Adenylate kinase is an enzyme that transfers phosphate between adenine nucleotides, and the target here is a bacterial form.

Target sequence: MRVLVLLGPPGAGKGTQAVLLAQRLDLVHIATGDLLREHQRQGTPLGLQARSYMEKGLLVPDNLVIQMLLERLRKPDCLQRGCVLDGFPRTLEQARALDEALGPNGVERVVLVQVSEGELVRRLGGRWICRTCQRPYHTVSSPPKVPGRCDVDGGELYQREDDRPEAVRQRLRVYQEQTAPLVAYYRRQGKLVEVNGEGEVEAVHRSILEAVQAPSPATDSR

The binder starts as this 63-residue minibinder: MTERERYEAELKQLDGDLAKLAPQNEYFEAPPDENEEGRQRSERRLNRYARRFLEVAAALAAL

A model of the two together, with the target as the first chain:
Amino acid sequence: MRVLVLLGPPGAGKGTQAVLLAQRLDLVHIATGDLLREHQRQGTPLGLQARSYMEKGLLVPDNLVIQMLLERLRKPDCLQRGCVLDGFPRTLEQARALDEALGPNGVERVVLVQVSEGELVRRLGGRWICRTCQRPYHTVSSPPKVPGRCDVDGGELYQREDDRPEAVRQRLRVYQEQTAPLVAYYRRQGKLVEVNGEGEVEAVHRSILEAVQAPSPATDSR
Amino acid sequence: MTERERYEAELKQLDGDLAKLAPQNEYFEAPPDENEEGRQRSERRLNRYARRFLEVAAALAAL
């Protein structure tokens, strides 16, 4: 089973690139947030447990996220086509559990989408979202026709509390602290490729496609 | 406009549309004011734009 992982800080465009990559290579796109919401919507035991944590503002424990992901990976579509993982793994425990489930070869490739702090602050700090349809706007690159109003439905535009510059910097620091051991883990395996996530979506997509199609460094050719 | 020019213009528009949608896909990290119906519409929009983007890119490569 082909398993590709995308890593990147909030605002890097990781989710969009995961969708593009999955469609380009005919892989199943697995986003951890979608798994959580689907389990909650279906009322599964795992979903109900996860909801309890989320309602209290707590992080969902690794063991619940791992169980949801491993169950998803055993479905026929993933077994037949392979997948792109978005939002998993986020911890060493999750990465080790994934490797154990995949067997001795583990993940095929991990792509780290790199975007500077200044660019992330610009991308998220200028973002406004329609409360009704969730259509995004940006104060510089794609402003609404009427200030404060959605072009499609006239709905109120709002800014997320965690998109403000100081919150974005904090989210980035937390991401970097959590991701550093994970990056080192995959780099030691020769599976990590870093790509520049700044610039046009098309250019970033091509860089990611090249990164997953390139041969891995030969570390265990014996 | 030539066929190439039409595809190039569409690809540029789709690139911008996808860039605007990119931050929406990080909702796993507990977005504070989430509207589930709106999120589902945004996700369907992302998938539709991504599909058209790849189609246009492939058409350009074939010219």
């Amino acid at each position: 089973m082909r398993v590709l992982v995308l890593l990147g800080p909030p605002g890097a465009g990781k989710g969009t690139q995961a969708v593009l990559l999955a469609q380009r290579l005919d892989l199943v796109h697995i986003a951890t947030g979608d798994l959580l919401r689907e389990h909650q919507r279906q009322g599964t035991p795992l979903g109900l447990q996860a909801r309890s944590y989320m309602e209290k503002g707590l992080l969902v424990p690794d063991n619940l996220v791992i169980q949801m992901l491993l169950e998803r990976l055993r479905k026929p579509d993933c077994l037949q086509r392979g997948c792109v993982l978005d939002g998993f793994p986020r911890t060493l425990e999750q990465a080790r559990a994934l490797d154990e489930a995949l067997g001795p070869n583990g993940v095929e490739r991990v792509v780290l989408v790199q975007v500077s702090e200044g660019e992330l602050v610009r991308r998220l700090g200028g973002r406004w979202i329609c409360r009704t349809c969730q259509r995004p706007y940006h104060t510089v690159s794609s402003p609404p026709k009427v200030p404060g109003r959605c072009d499609v439905d006239g709905g109120e535009l709002y800014q997320r509390e965690d998109d403000r510059p100081e919150a974005v910097r904090q989210r980035l620091r937390v991401y970097q602290e959590q991701t550093a051991p994970l990056v080192a883990y995959y780099r030691r395996q020769g599976k990590l490729v870093e790509v520049n996530g700044e610039g046009e979506v098309e250019a970033v997509h091509r860089s990611i496609l090249e990164a997953v199609q390139a041969p891995s460094p030969a570390t265990d050719s014996r | 406009m030539t066929e190439r020019e039409r595809y190039e213009a569409e690809l540029k528009q789709l690139d911008g549309d996808l860039a605007k949608l990119a931050p929406q896909n990080e909702y796993f990290e507990a977005p504070p004011d989430e509207n589930e119906e709106g999120r589902q519409r945004s996700e369907r929009r992302l998938n539709r734009y991504a599909r058209r983007f790849l189609e246009v890119a492939a058409a350009l490569a074939a010219l």

The site on the target includes a glycine-rich loop around Gly11, the helix from Lys14 to Arg24, and the neighbouring stretch from Glu200 to Arg206. It extends to a charged helix bearing Asp34 and Arg37, and to the region around Arg127 and Pro136. The binder meets it with two helices and their connecting loop.

All structures and outcomes here are computed predictions, and none is a laboratory measurement. Each candidate is made from the best design so far, the incumbent, and compared with it.

## Candidate 1

Does the variant with D15N, F53M and A57M still hold onto the target as well as before?

Result: Yes, and it is predicted to hold even better, becoming the incumbent. On the binder's first helix, Asn15 keeps the hydrogen bonds to the backbone of target Val201 and Glu202 while removing a negative charge beside Glu200. On the second, flexible Met53 adds target Val201 to its contacts with Leu20 and Glu202. Binder Met57 reaches target Glu202, His205 and Arg206, where alanine made no lasting contact. Less repulsion and fuller packing may both contribute, but the replacements come together and the binder also shifts.

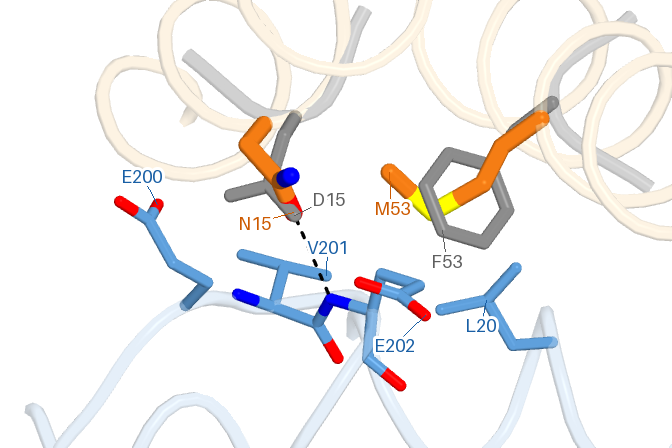
D15N and F53M beside target Leu20 and Glu200 to Glu202, with old side chains gray, new ones orange and target residues blue. These views use one predicted model apiece and draw its polar contacts as dashes; some don't hold up in repeat predictions, and the text doesn't count them.

## Candidate 2

Do A22E, E36P and R51L help or hurt?

Result: Neither, by prediction, so the incumbent stays. Binder Glu22 only grazes the target, as alanine did, and Pro36 gives up a salt bridge to target Arg41. Binder Leu51 keeps a hydrogen bond to target Gln23, made through its own backbone. The binder shifts without a net gain.

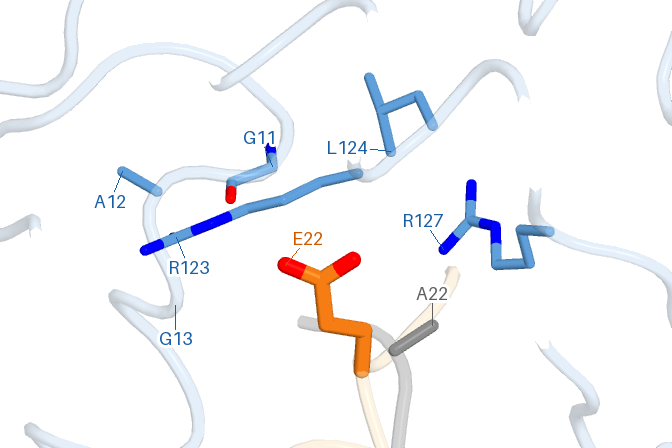
A22E near target Gly11 to Gly13, Arg123 and Arg127.

## Candidate 3

In the computational model, do E26M, F28W and P31W tighten or loosen the complex?

Result: Neither; the modelled complex is about as tight, and the incumbent stays. The binder shifts and its Met26 settles against target Gly11, but its loop position 31 loses target Met54. Neither tryptophan finds a steady partner, so their large rings appear to go unused.

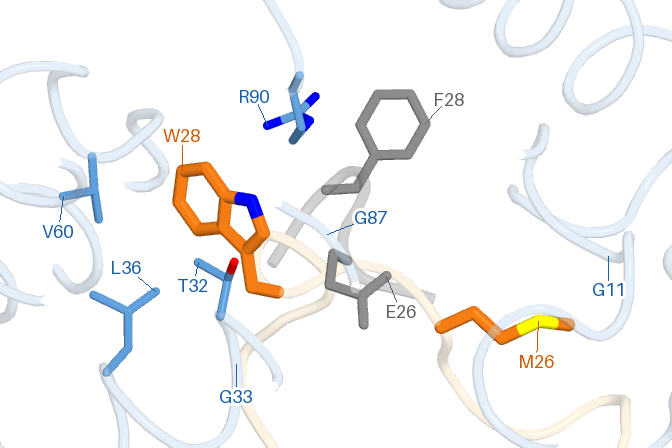
E26M and F28W near target Gly11, Gly33 and Leu36, with the old binder laid onto the new pose.

## Candidate 4

Does the variant with N15D and A50P hold on as well as the incumbent?

Result: No, it is predicted to hold far less well and is dropped. The model cannot place it reliably. Binder Asp15 restores the charge that lay near target Glu200, although the starting design docked with it. That casts more suspicion on Pro50, which could distort the second helix where alanine rested against target Leu20.

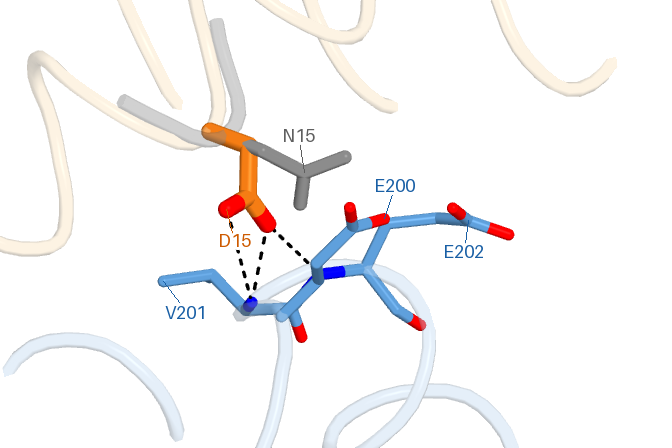
N15D with target Glu200, Val201 and Glu202.

## Candidate 5

Do E26D and P31H help or hurt?

Result: They help predicted binding, and both are carried forward. Binder position 26 goes from grazing target Gly33 to resting against Gly11. In the binder's loop, His31 exchanges proline's contact with target Met54 for packing and a hydrogen bond with Arg160, a combination its polar ring allows. The binder shifts, and its Asn15 gains a hydrogen bond to target Glu200. Neither replacement can be credited alone.

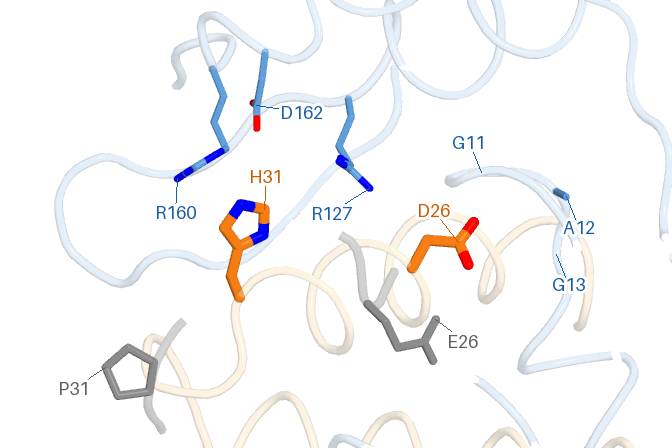
E26D and P31H near target Gly11 and Arg160, with the old binder laid onto the new pose.

## Candidate 6

In the model, does R39F tighten or loosen the complex?

Result: It tightens the modelled complex and joins the incumbent. Arg39, on the binder's second helix, held a positive charge against target Arg37. Phenylalanine keeps that contact and also lies against target Asp34. The likely benefit is a neutral ring that covers these side chains without repelling either.

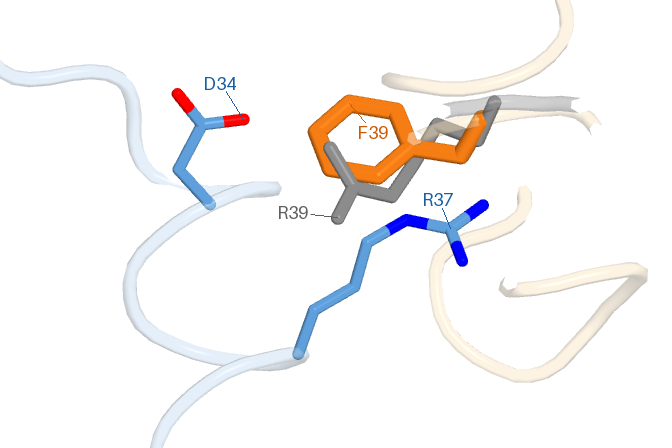
R39F beside target Asp34 and Arg37.

## Candidate 7

With N15A and E29R, does the binder still hold on as well?

Result: No, its predicted hold is weaker, and the incumbent stays. Binder Arg29 turns a like-charge pairing with target Asp34 into a salt bridge. Binder Ala15, however, loses the hydrogen bonds to target Glu200 and the backbone of Val201 and Glu202. That loss plausibly outweighs the new bridge.

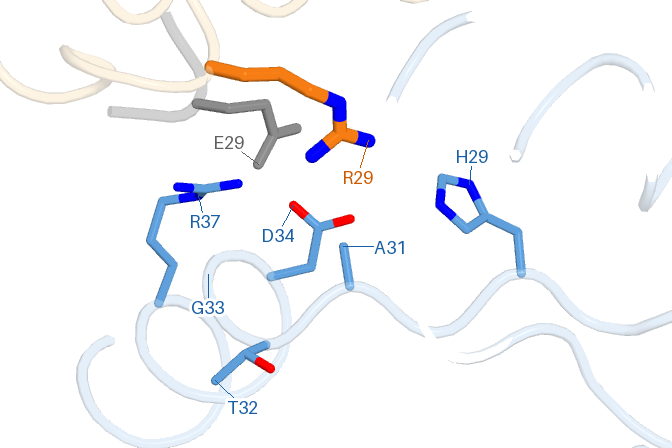
E29R near target Gly33, Asp34 and Arg37.

## Candidate 8

Does K20L help or hurt?

Result: Neither, in the prediction, and it is not kept. On the binder's first helix, leucine trades lysine's contact with target Ser141 for Pro136, Tyr137 and Ser142. Meanwhile binder Tyr27 loses target Ile129 and binder His31 loses target Arg160, so gains and losses may cancel.

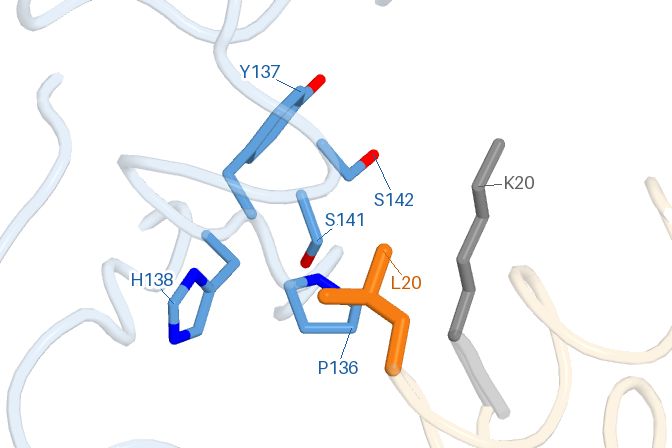
K20L near target Pro136, Tyr137, Ser141 and Ser142.

## Candidate 9

Do Y27A, L46I and N47D tighten or loosen the modelled complex?

Result: They loosen it in the model and are set aside. Alanine removes the broad ring that binder Tyr27 laid against target Arg127, Ile129 and Arg160. On the binder's second helix, Ile46 keeps target Val19 but loses Thr16, and Asp47 loses the side-chain hydrogen bond to target Gln23. The binder shifts, and any of these losses could matter.

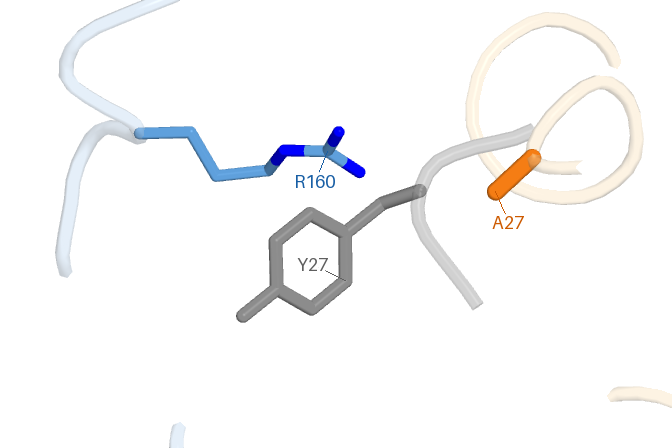
Y27A beside target Arg160, with the old binder laid onto the new pose.

## Candidate 10

Does the K20M variant still hold onto the target as well as before?

Result: Yes, about as well by prediction, so the incumbent stays. Binder Met20 touches target Ser142 instead of Ser141. With lysine, leucine and methionine faring alike, this position does not seem to need its charge.

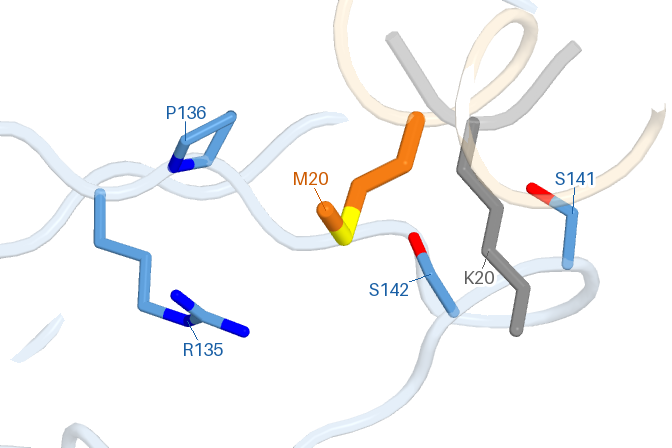
K20M near target Pro136, Ser141 and Ser142.

## Candidate 11

Do L18N and N47I help or hurt?

Result: They hurt predicted binding badly and are discarded. No dependable arrangement emerges, leaving only the old contacts as clues. Binder Leu18 sat against target Thr16 and Val201, while binder Asn47 hydrogen-bonded to target Gln23. Making a packing residue polar and a hydrogen-bonding residue nonpolar could spoil both spots.

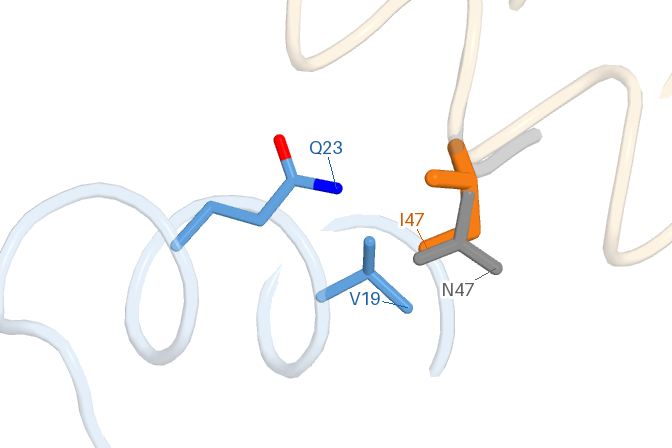
N47I near target Val19 and Gln23, with the variant laid onto the earlier design's pose.

## Candidate 12

In the model, do L11K, D26N and F39H tighten or loosen the complex?

Result: They loosen the modelled complex greatly, and none is kept. Binder Lys11 gains a salt bridge to target Glu202 but approaches positively charged Arg206. Binder Asn26 gains a hydrogen bond to target Arg127. Binder His39 loses target Asp34, and the backbones of binder Phe28 and His31 lose their hydrogen bonds to target Arg37. These mixed changes do not explain so large a decline.

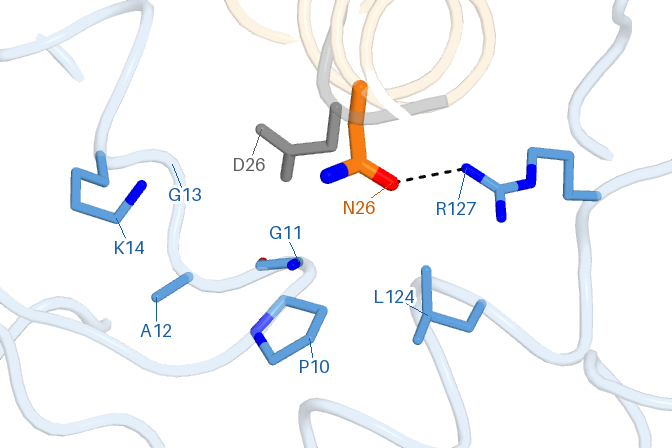
D26N near target Pro10 to Lys14 and Arg127.

## Candidate 13

Does the P23Y variant hold on as well as the incumbent?

Result: No, it is expected to hold far less well and is dropped. Binder Pro23 made a backbone hydrogen bond to target Arg127. Tyrosine instead lies among target Thr32, Val65, Phe88 and Arg90 and hydrogen-bonds to Gln94, with the binder docked differently. Its bulk may not fit the earlier arrangement.

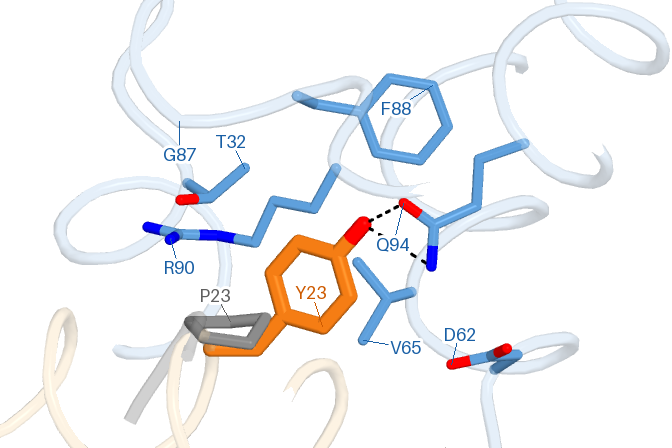
P23Y among target Thr32, Val65, Phe88, Arg90 and Gln94, with the old binder laid onto the new pose.

## Candidate 14

Do N15Y and Y27D help or hurt?

Result: They hurt severely in the prediction, and the incumbent stays. The binder's placement becomes too uncertain to read contacts from. Its Tyr15 probably cannot reproduce asparagine's compact hydrogen bonding around target Glu200. Its Asp27 might attract target Arg127 and Arg160, but lacks the ring that lay against them.

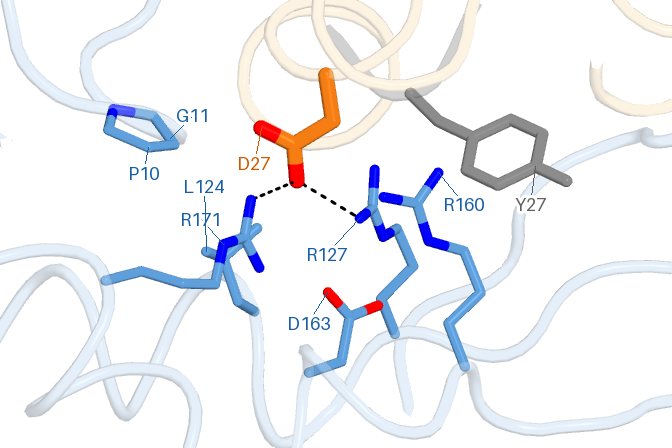
Y27D with target Arg127, Arg160 and Arg171.

## Candidate 15

Do F28L and E36N tighten or loosen the computed complex?

Result: They loosen it in the model and are not kept. Binder Leu28 retains a backbone hydrogen bond to target Arg37 but loses the ring's contact with Pro136. Neutral Asn36 on the binder forfeits salt bridges to target Arg37 and Arg41. New hydrogen bonds from binder Asp26 to the target's glycine-rich loop apparently fail to compensate.

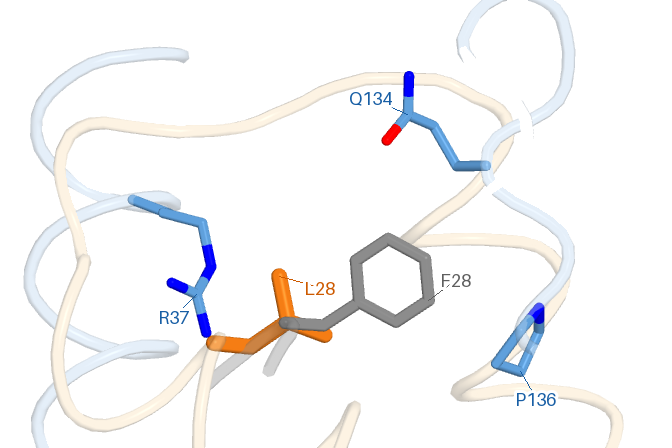
F28L near target Arg37, Gln134 and Pro136.

## Candidate 16

Does the F28Q variant still hold on as well as before?

Result: No, its predicted hold weakens, so phenylalanine stays. Binder Gln28 loses target Pro136 and only brushes Arg37. Binder Gln24 and Tyr27 also lose contact with target Pro136 and Ile129, respectively. This lone replacement suggests that the ring both packs against the target and helps position its neighbours.

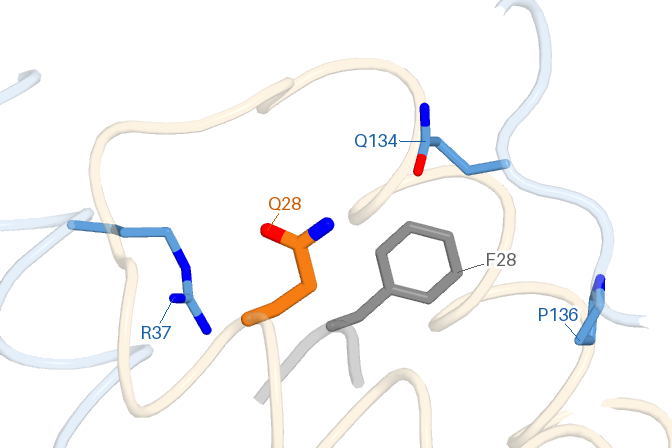
F28Q near target Arg37, Gln134 and Pro136.

## Candidate 17

Do A22I, Y27V and F28I help or hurt?

Result: They hurt predicted binding, and the incumbent stays. Binder Ile22 reaches target Gly11, Gly13 and Arg123, whereas alanine merely grazed Thr16. Binder Val27 and Ile28, however, keep none of the steady contacts of their aromatic predecessors. Being hydrophobic seems insufficient here without a ring's reach and flat surface.

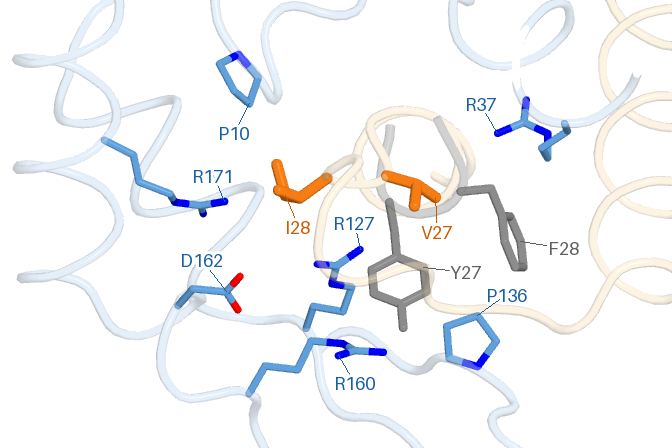
Y27V and F28I near target Arg37, Arg127, Pro136 and Arg160.

## What does this target want from a binder?

The best design is candidate 6, which carries D15N, E26D, P31H, R39F, F53M and A57M. It is predicted to bind far better than the start, with a confidently modelled interface.

Its sequence: MTERERYEAELKQLNGDLAKLAPQNDYFEAHPDENEEGFQRSERRLNRYARRMLEVMAALAAL

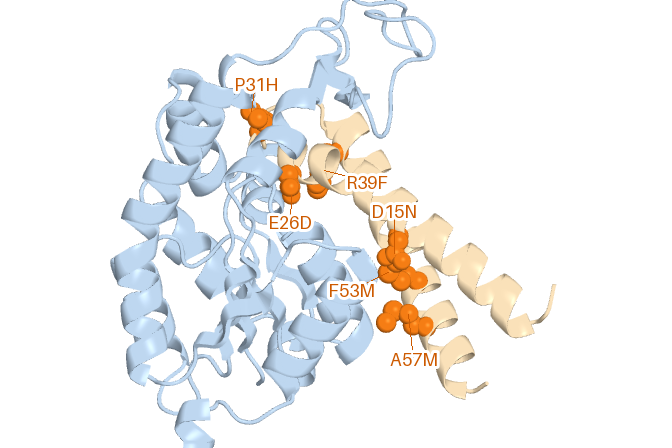
The whole final complex, with the target pale blue, the binder pale orange and side chains that differ from the start as orange spheres.

Around target Glu200 to Glu202, the predictions favor a neutral hydrogen-bonding residue, binder Asn15. Nearby they favor nonpolar packing, with binder Leu18, Leu46, Ala50, Met53, Leu54 and Met57 covering the target helices that bear Leu20 and His205. Binder Asn47 supplies a polar partner for target Gln23.

Against the target's arginines and Pro136, they favor aromatic rings: binder Tyr27, Phe28 and Phe39. Single replacements support the two phenylalanines, while the other preferences rest on grouped replacements or contacts alone. Binder Asp26 and His31 are favored as a pair, Glu36 complements target Arg37 and Arg41, and binder position 20 tolerates change.

The predictions argue against a positive charge at binder position 39, tyrosine at 23, and losing the rings at 27 and 28. Less directly, they warn against proline at 50, a polar residue at 18, and giving up the hydrogen bonds at 15 and 47.